Nanobody variants against a RelE/StbE family toxin

The site on this addiction module toxin, a RelE/StbE family protein from Nitrososphaerota, poses a mixed chemical problem. Its helices set lysines beside leucine, alanine, threonine and histidine, while its strands offer both nonpolar side chains and backbone hydrogen-bonding groups. A binder has to cover the greasy parts without leaving polar groups buried and unpaired.

Target sequence: MAYNIFLTDFAKKQLAKLDKQIAKRITKKLHEISSDPFLYVSKLVGQELYKLRVGDYRVLMTIQQDKLIIIVVEIRHRRNVY

Starting nanobody (VHH) sequence: QVQLQESGGGLVQAGGSLRLSCTTSGRTSSINAMSWFRQAPGEEREFVGAIILAVDFAYYADSVKGRFTISRDNAKNTFYLQMNSLKTEDTAVYYCAAASNYFLGRYKSGYDYWGQGTQVTVSS

The predicted pose of the binder on its target:
């Protein structure tokens, strides 16, 4: 029913470098979306990758719907995406 | 290698409270998430709650929200399940579990290390 969420080593290192309150907000939001991520994420054009907005950050992930698995691959600041 | 040992189980009347402990040992610095599961006779092991250690974010199964609280004492390598307003439906063997990966989920397969369990019995 709910998706299980893993972070890649790269995404985990990015999260560890963020201010703790920002990291907690991202973690909380990932938990909130886990029951139906497609209500919250947008698909990146031409890619099998999804984006979740959390304040000034974008959380990039793959979603394996058949396995109910989300893999967070990268966390980007809004300005670094331009 | 991580070892987990639960304690604090016992017999309690409905409406009562109990605190379970899970003491960790070994390579505990590699643990990113910890959780409690429970198993009633003849049932599958079910998720109770978990905590993401880096950010102190705890989340719970709907059946225990508002009644159970996960906390920890890093100095003692111990993490706790405070169980309040206990119901007969809470009767089960309670297991603590730990994940070395950053795992935010409810599947038992996401947890790498398991304790042996402690019995909680809630009488009416």
């Amino acid at each position: 029913m709910a998706y299980n969420i893993f972070l890649t080593d790269f995404a985990k290192k990015q999260l560890a470098k963020l201010d703790k309150q920002i990291a907690k907000r991202i973690t909380k939001k990932l938990h909130e979306i886990s029951s139906d991520p497609f209500l919250y994420v947008s698909k990146l054009v031409g890619q099998e990758l999804y984006k979740l907005r959390v304040g000034d950050y974008r959380v990039l992930m793959t979603i394996q719907q058949d396995k109910l698995i989300i893999i967070v691959v990268e966390i980007r600041h809004r300005r670094n995406v331009y | 290698q991580v070892q987990l040992q639960e304690s604090g189980g016992g017999l309690v009347q409905a409406g009562g409270s109990l605190r379970l402990s899970c003491t960790t040992s070994g390579r505990t610095s590699s643990i990113n998430a910890m959780s409690w599961f429970r198993q009633a006779p003849g049932e599958e092991r079910e998720f109770v709650g978990a905590i993401i250690l880096a950010v102190d974010f705890a989340y719970y199964a709907d059946s225990v929200k508002g009644r159970f609280t996960i906390s920890r004492d890093n100095a003692k390598n111990t993490f706790y399940l405070q169980m309040n307003s206990l119901k007969t439906e809470d009767t089960a063997v309670y297991y603590c579990a730990a994940a070395s990966n950053y795992f935010l989920g409810r599947y038992k397969s996401g947890y790498d290390y398991w304790g042996q369990g402690t019995q909680v019995t809630v009488s009416s």

All structures and outcomes here are computed predictions, with no experiment behind them. Numbering is sequential along each chain and follows no antibody scheme. Residues belong to the binder unless marked as the target's.

In the starting model, CDR2 lies along the target helix carrying K20 to H31, and binder D56 forms a salt bridge with target K20. CDR3 reaches the target strand from N4 to L7. This design begins as the current lead, and each trial makes one substitution in the lead of the moment.

Trial 1 is I52->D, in CDR2, and predicted binding falls sharply. I52 only grazes target T27, yet the aspartate variant cannot be placed reliably on the target. So light a contact does not explain the loss; a charge here may be costly to bury or may disturb the loop.

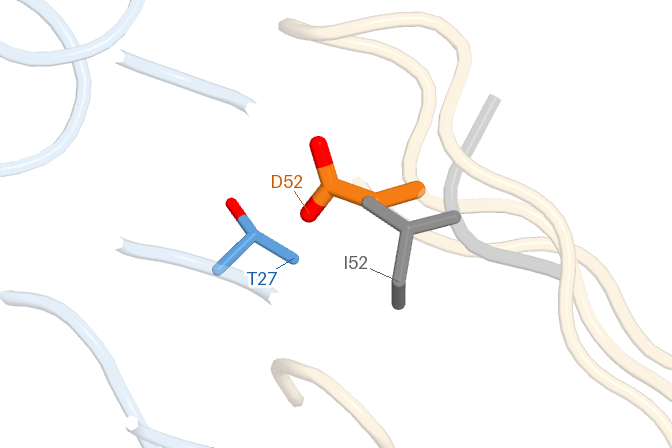
I52->D beside target T27, with the old side chain in gray, the new one in orange and the target in blue. Each close-up shows one of several predicted models, with close polar atoms joined by dashes; the text goes by what most predictions agree on, which may be fewer bonds.

Trial 2 carries G105->Q, in CDR3, and the modelled complex appears less stable than the current lead's. Glycine just brushes target N4, whereas glutamine hydrogen-bonds to it and rests against target N4 and F6. However, D56 loses its salt bridge and F103 leaves target N4, suggesting that making room for the long side chain costs more than it returns.

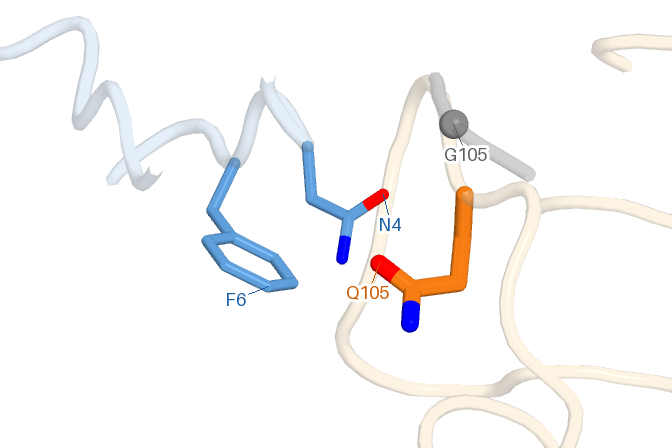
G105->Q with target N4 and F6.

In trial 3, the F103->N variant is predicted to lose much of its affinity. This CDR3 ring lies against target N4 and F6, and with asparagine no dependable binding arrangement emerges. A small amide probably cannot replace the broad nonpolar surface.

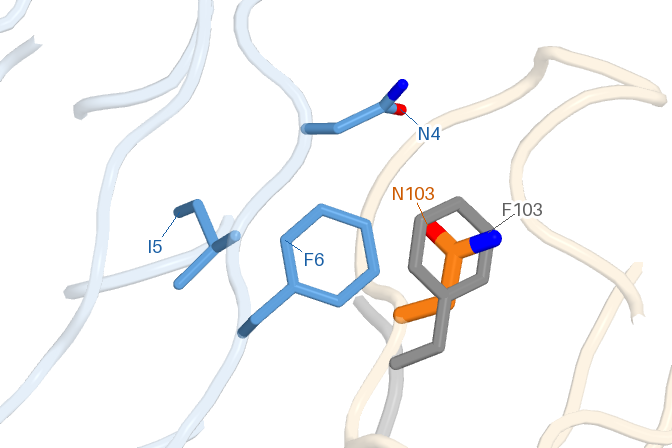
F103->N with target N4, I5 and F6.

With Y107->H in trial 4, predicted binding stays about level, and the lead is unchanged. Either ring at this CDR3 position contacts target N4. Meanwhile Y102 trades target L7, L15 and T27 for target N4 and F6, apparently an even exchange.

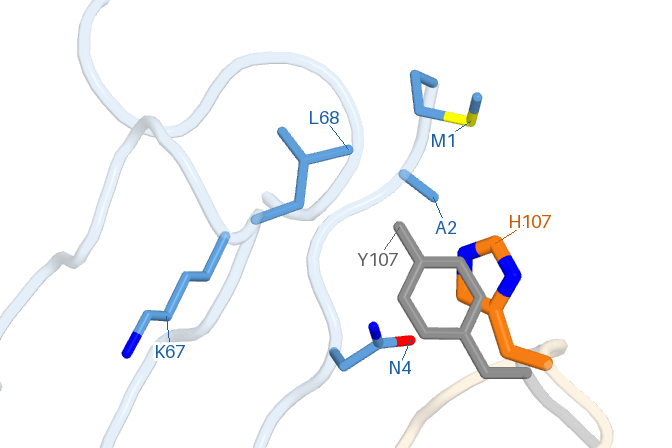
Y107->H with target M1, A2, N4, K67 and L68.

Carrying V55->D, the complex in trial 5 appears far less stable in the model. Valine sits in CDR2 against target A23, K24 and T27, and aspartate yields no convincing complex. Despite nearby target lysines, the carboxylate may lose water here without finding a partner.

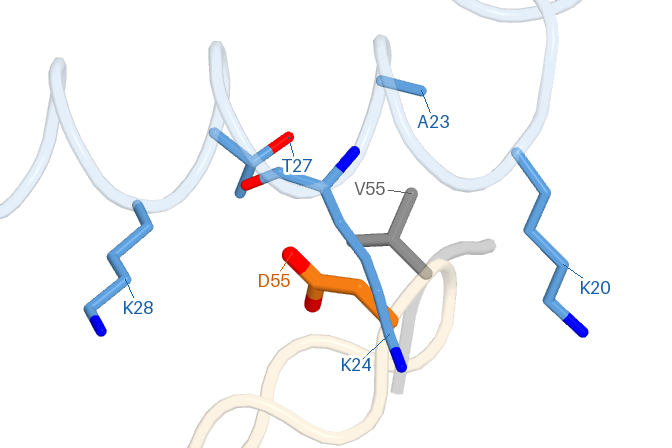
V55->D with target K20, A23, K24, T27 and K28.

The L104->N variant of trial 6 is expected to suffer a large loss of affinity. In CDR3, L104 makes a backbone-to-backbone hydrogen bond with target I5 and nestles among target I5, L30 and H31. Asparagine could in principle keep that bond, yet the variant has no trustworthy placement, which suggests the nonpolar side chain matters.

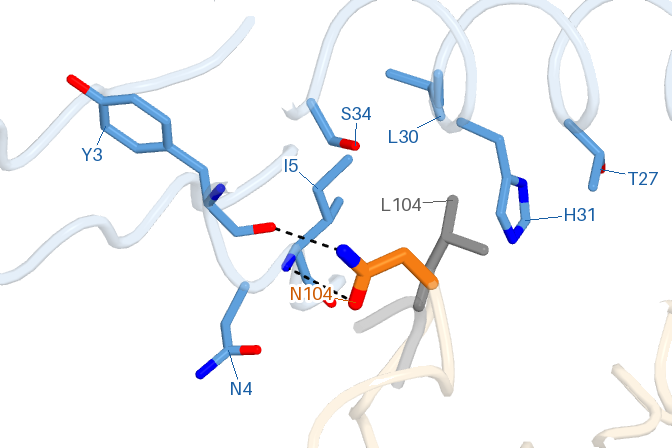
L104->N with target residues including I5, L30 and H31.

Trial 7 makes Y59->N, in CDR2, and computed binding drops steeply. Tyrosine leans on target H31, while the asparagine variant settles into no clear position. The shorter side chain probably cannot reach across the histidine.

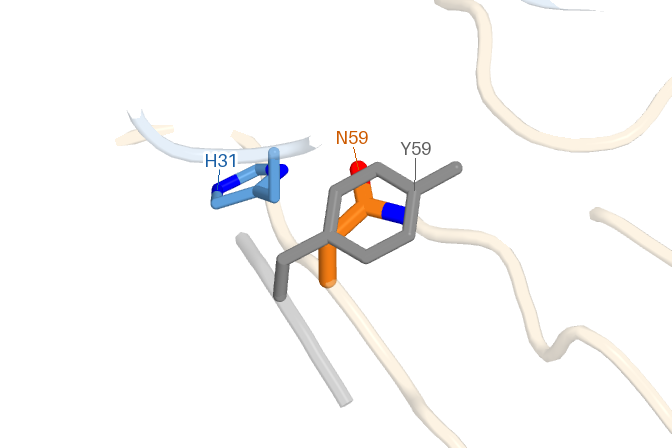
Y59->N with target H31.

With Y59->R in trial 8, the modelled complex appears much less stable than the current lead's. Arginine is long enough to reach target H31, but this variant also fails to dock convincingly. Together, the two substitutions suggest that the aromatic ring is what counts.

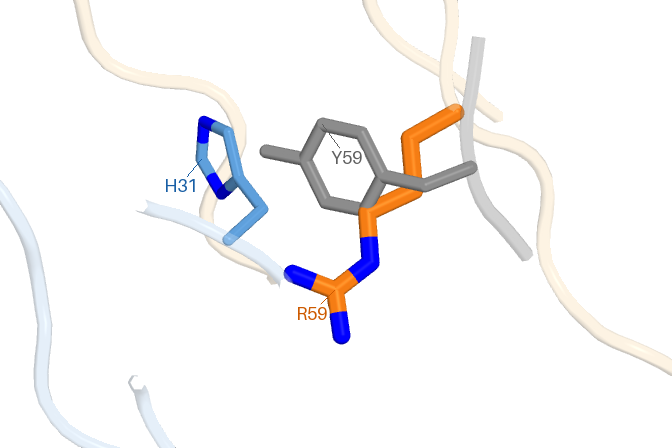
Y59->R with target H31.

In trial 9, the Y107->N variant is predicted to keep roughly the affinity of the current lead, and is not carried forward. Asparagine only skims target N4, and Y102 loses target L7, L15 and T27. New backbone hydrogen bonds, from S100 to target K12 and from N101 to target L7, may compensate.

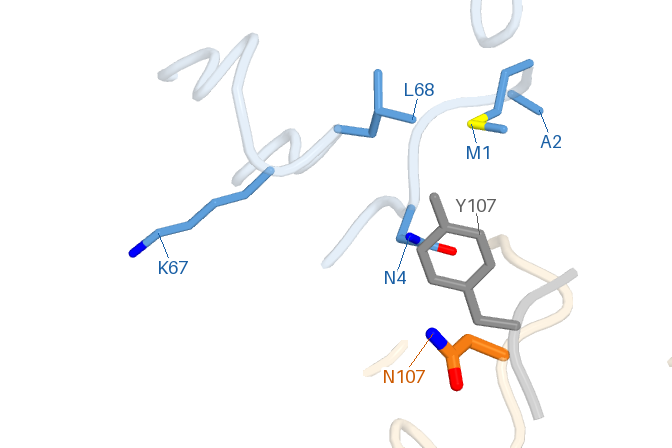
Y107->N with target M1, A2, N4, K67 and L68.

Trial 10 is V55->K, and predicted binding goes far down. Valine's fit against the target helix gives way to an uncertain placement. Lysine brings length and positive charge near target K20 and K24, but since aspartate also fares badly, the spot seems unsuited to either charge.

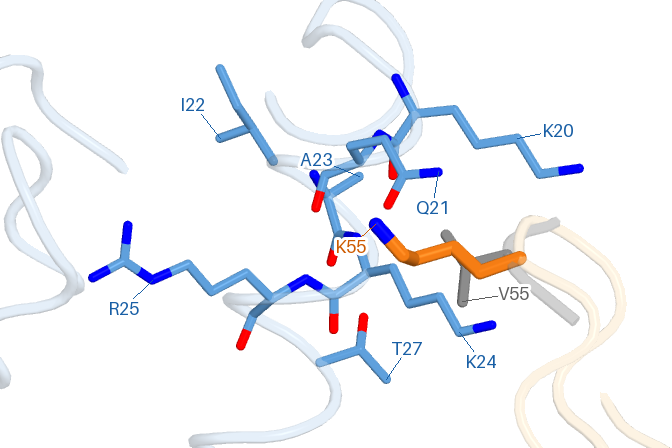
V55->K laid onto the earlier design's pose, with target residues including K20, A23, K24 and T27.

Carrying F57->L, the computed complex of trial 11 appears less stable. This CDR2 ring spans target T27, K28 and H31, whereas leucine keeps only the first two. CDR3 contacts also shift much as in trial 9, where there is no net cost, so the missing histidine contact is the likelier cause.

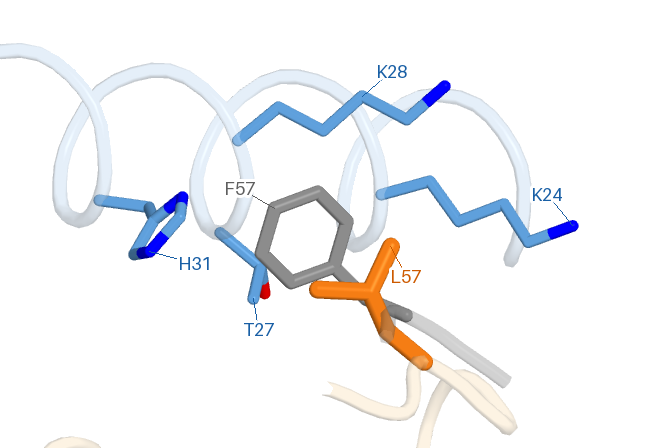
F57->L with target K24, T27, K28 and H31.

The L104->F variant in trial 12 is predicted to lose a great deal of affinity. Leucine fits among target I5, L30 and H31, but phenylalanine gives no credible bound structure. Being nonpolar is apparently not enough, and the rigid ring may be too bulky.

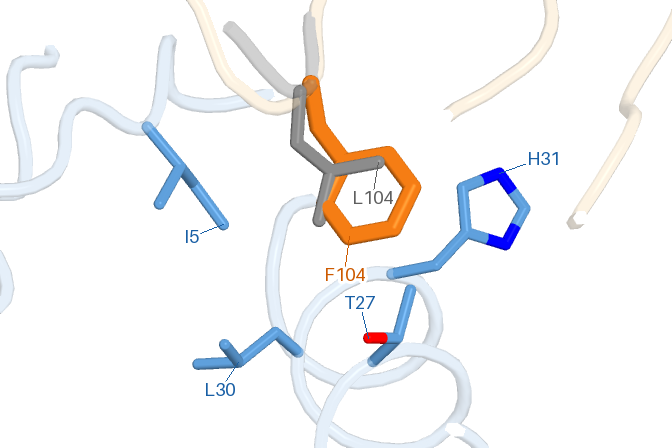
L104->F with target I5, T27, L30 and H31.

Trial 13 makes A54->L, in CDR2, and predicted binding goes up. Alanine scarcely reaches target K20, while leucine extends onto target L15 and A16. Covering this nonpolar patch on the helix plausibly accounts for the gain. The variant becomes the current lead.

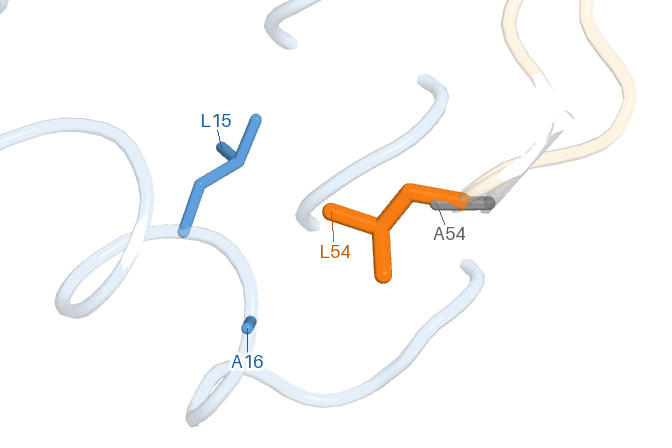
A54->L with target L15 and A16.

With F103->S in trial 14, the modelled complex appears far less stable than that of the new lead. The ring that meets target N4 and F6 is gone, and no reliable placement remains. As with asparagine, a small polar group seems a poor replacement.

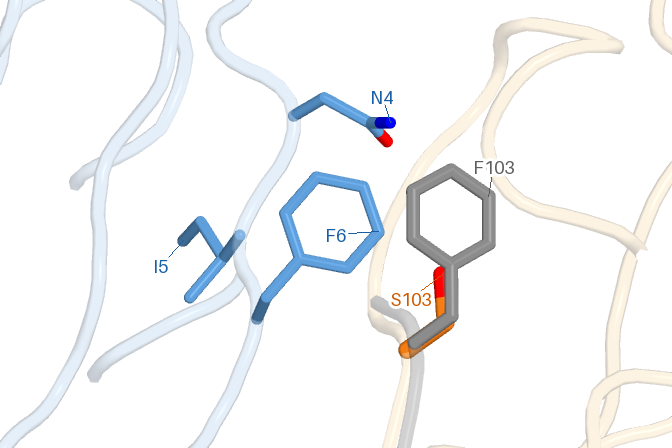
F103->S with target N4, I5 and F6.

In trial 15, the L104->Y variant is expected to lose affinity heavily. Tyrosine keeps the backbone bond to target I5, contacts target I5, H31 and S34, and hydrogen-bonds to that histidine. However, it gives up target L30, and D56 loses a backbone hydrogen bond with target K24. As with phenylalanine, the ring probably fits poorly where leucine sits.

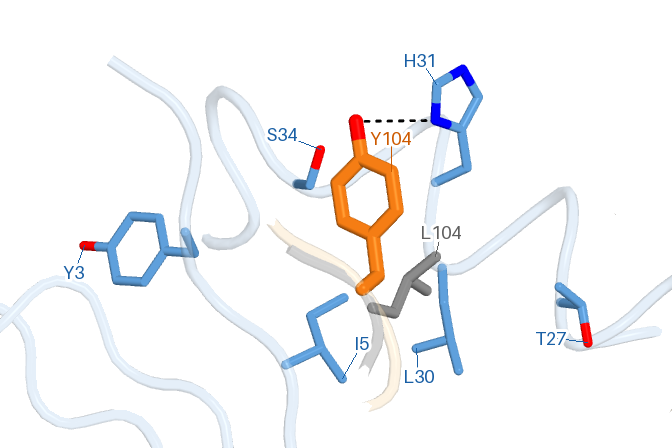
L104->Y with target residues including I5, L30, H31 and S34.

Trial 16 is V55->S, and computed binding rises. Serine keeps valine's contact with target A23 and forms a hydrogen bond to target T27. A small, neutral hydroxyl may satisfy the threonine without the cost of burying a charge.

Nearby, L54 gains contact with target K12 and a backbone hydrogen bond with target K20. Against that, D56 loses its backbone bond with target K24, and framework R72 comes close to the like-charged target K20. The variant, carrying L54 and S55, becomes the current lead.

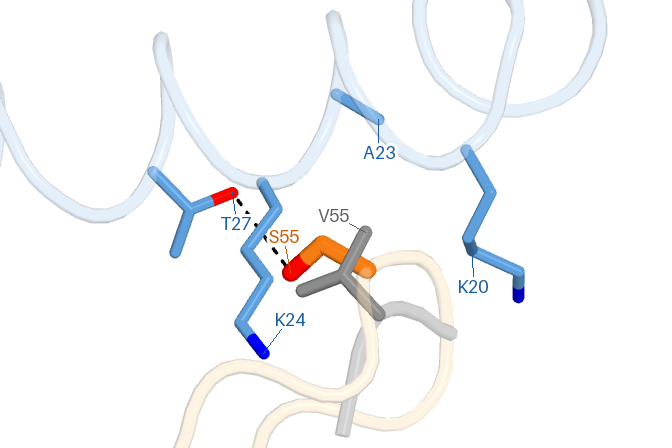
V55->S with target K20, A23, K24 and T27.

Carrying G105->S, the modelled complex in trial 17 appears more stable than the current lead's, and the substitution is kept. Serine turns glycine's glancing contact with target N4 into a hydrogen bond. Glutamine makes such a bond too, though in an earlier lead, so serine's advantage may be its compactness. Elsewhere, Y102 gains target I69 but loses a hydrogen bond to target N4, L54 leaves target K12, and F103 leaves target F6.

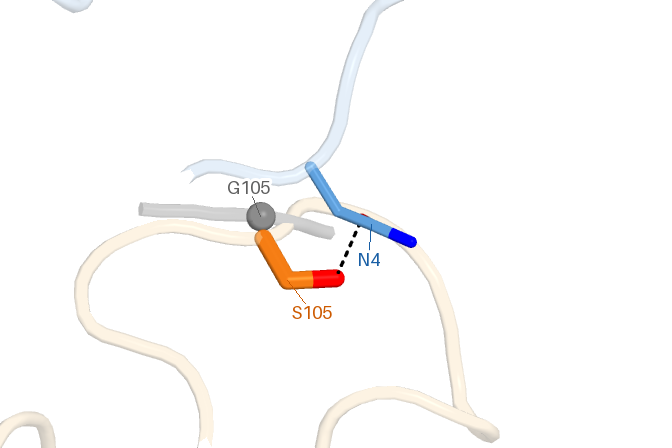
G105->S with target N4.

The best design overall combines A54->L, V55->S and G105->S, and is predicted to bind far better than the starting nanobody.

Final sequence: QVQLQESGGGLVQAGGSLRLSCTTSGRTSSINAMSWFRQAPGEEREFVGAIILLSDFAYYADSVKGRFTISRDNAKNTFYLQMNSLKTEDTAVYYCAAASNYFLSRYKSGYDYWGQGTQVTVSS

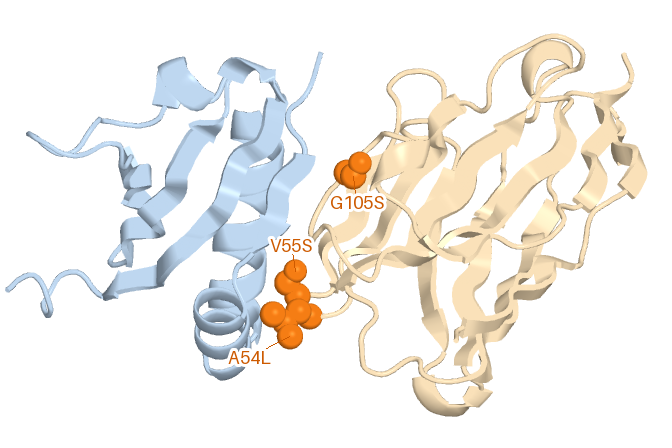
The whole final complex, with the target in pale blue, the binder in pale orange and the changed side chains L54, S55 and S105 as orange spheres.

Along the target's helices, the predictions favor leucine at binder position 54 to cover target L15 and A16, and a small neutral hydroxyl at 55 to pair with target T27. They favor aromatic rings at 57 and 59 around target H31, and isoleucine over aspartate at 52. The salt bridge from D56 to target K20 persists in the confidently modelled final interface, though no trial tests it directly.

Along the target's strand, they favor leucine at binder position 104, with its backbone paired to target I5, and a compact hydrogen-bonding side chain at 105 for target N4. Phenylalanine is preferred at 103, although its partners shift: it ends up against target L7, L15 and T27, while Y102 covers target N4, F6 and I69. Position 107 tolerates histidine or asparagine. The predictions argue against charge at 55, small polar groups at 103, loss of the rings at 57 and 59, an amide or aromatic ring at 104, and a side chain as long as glutamine at 105.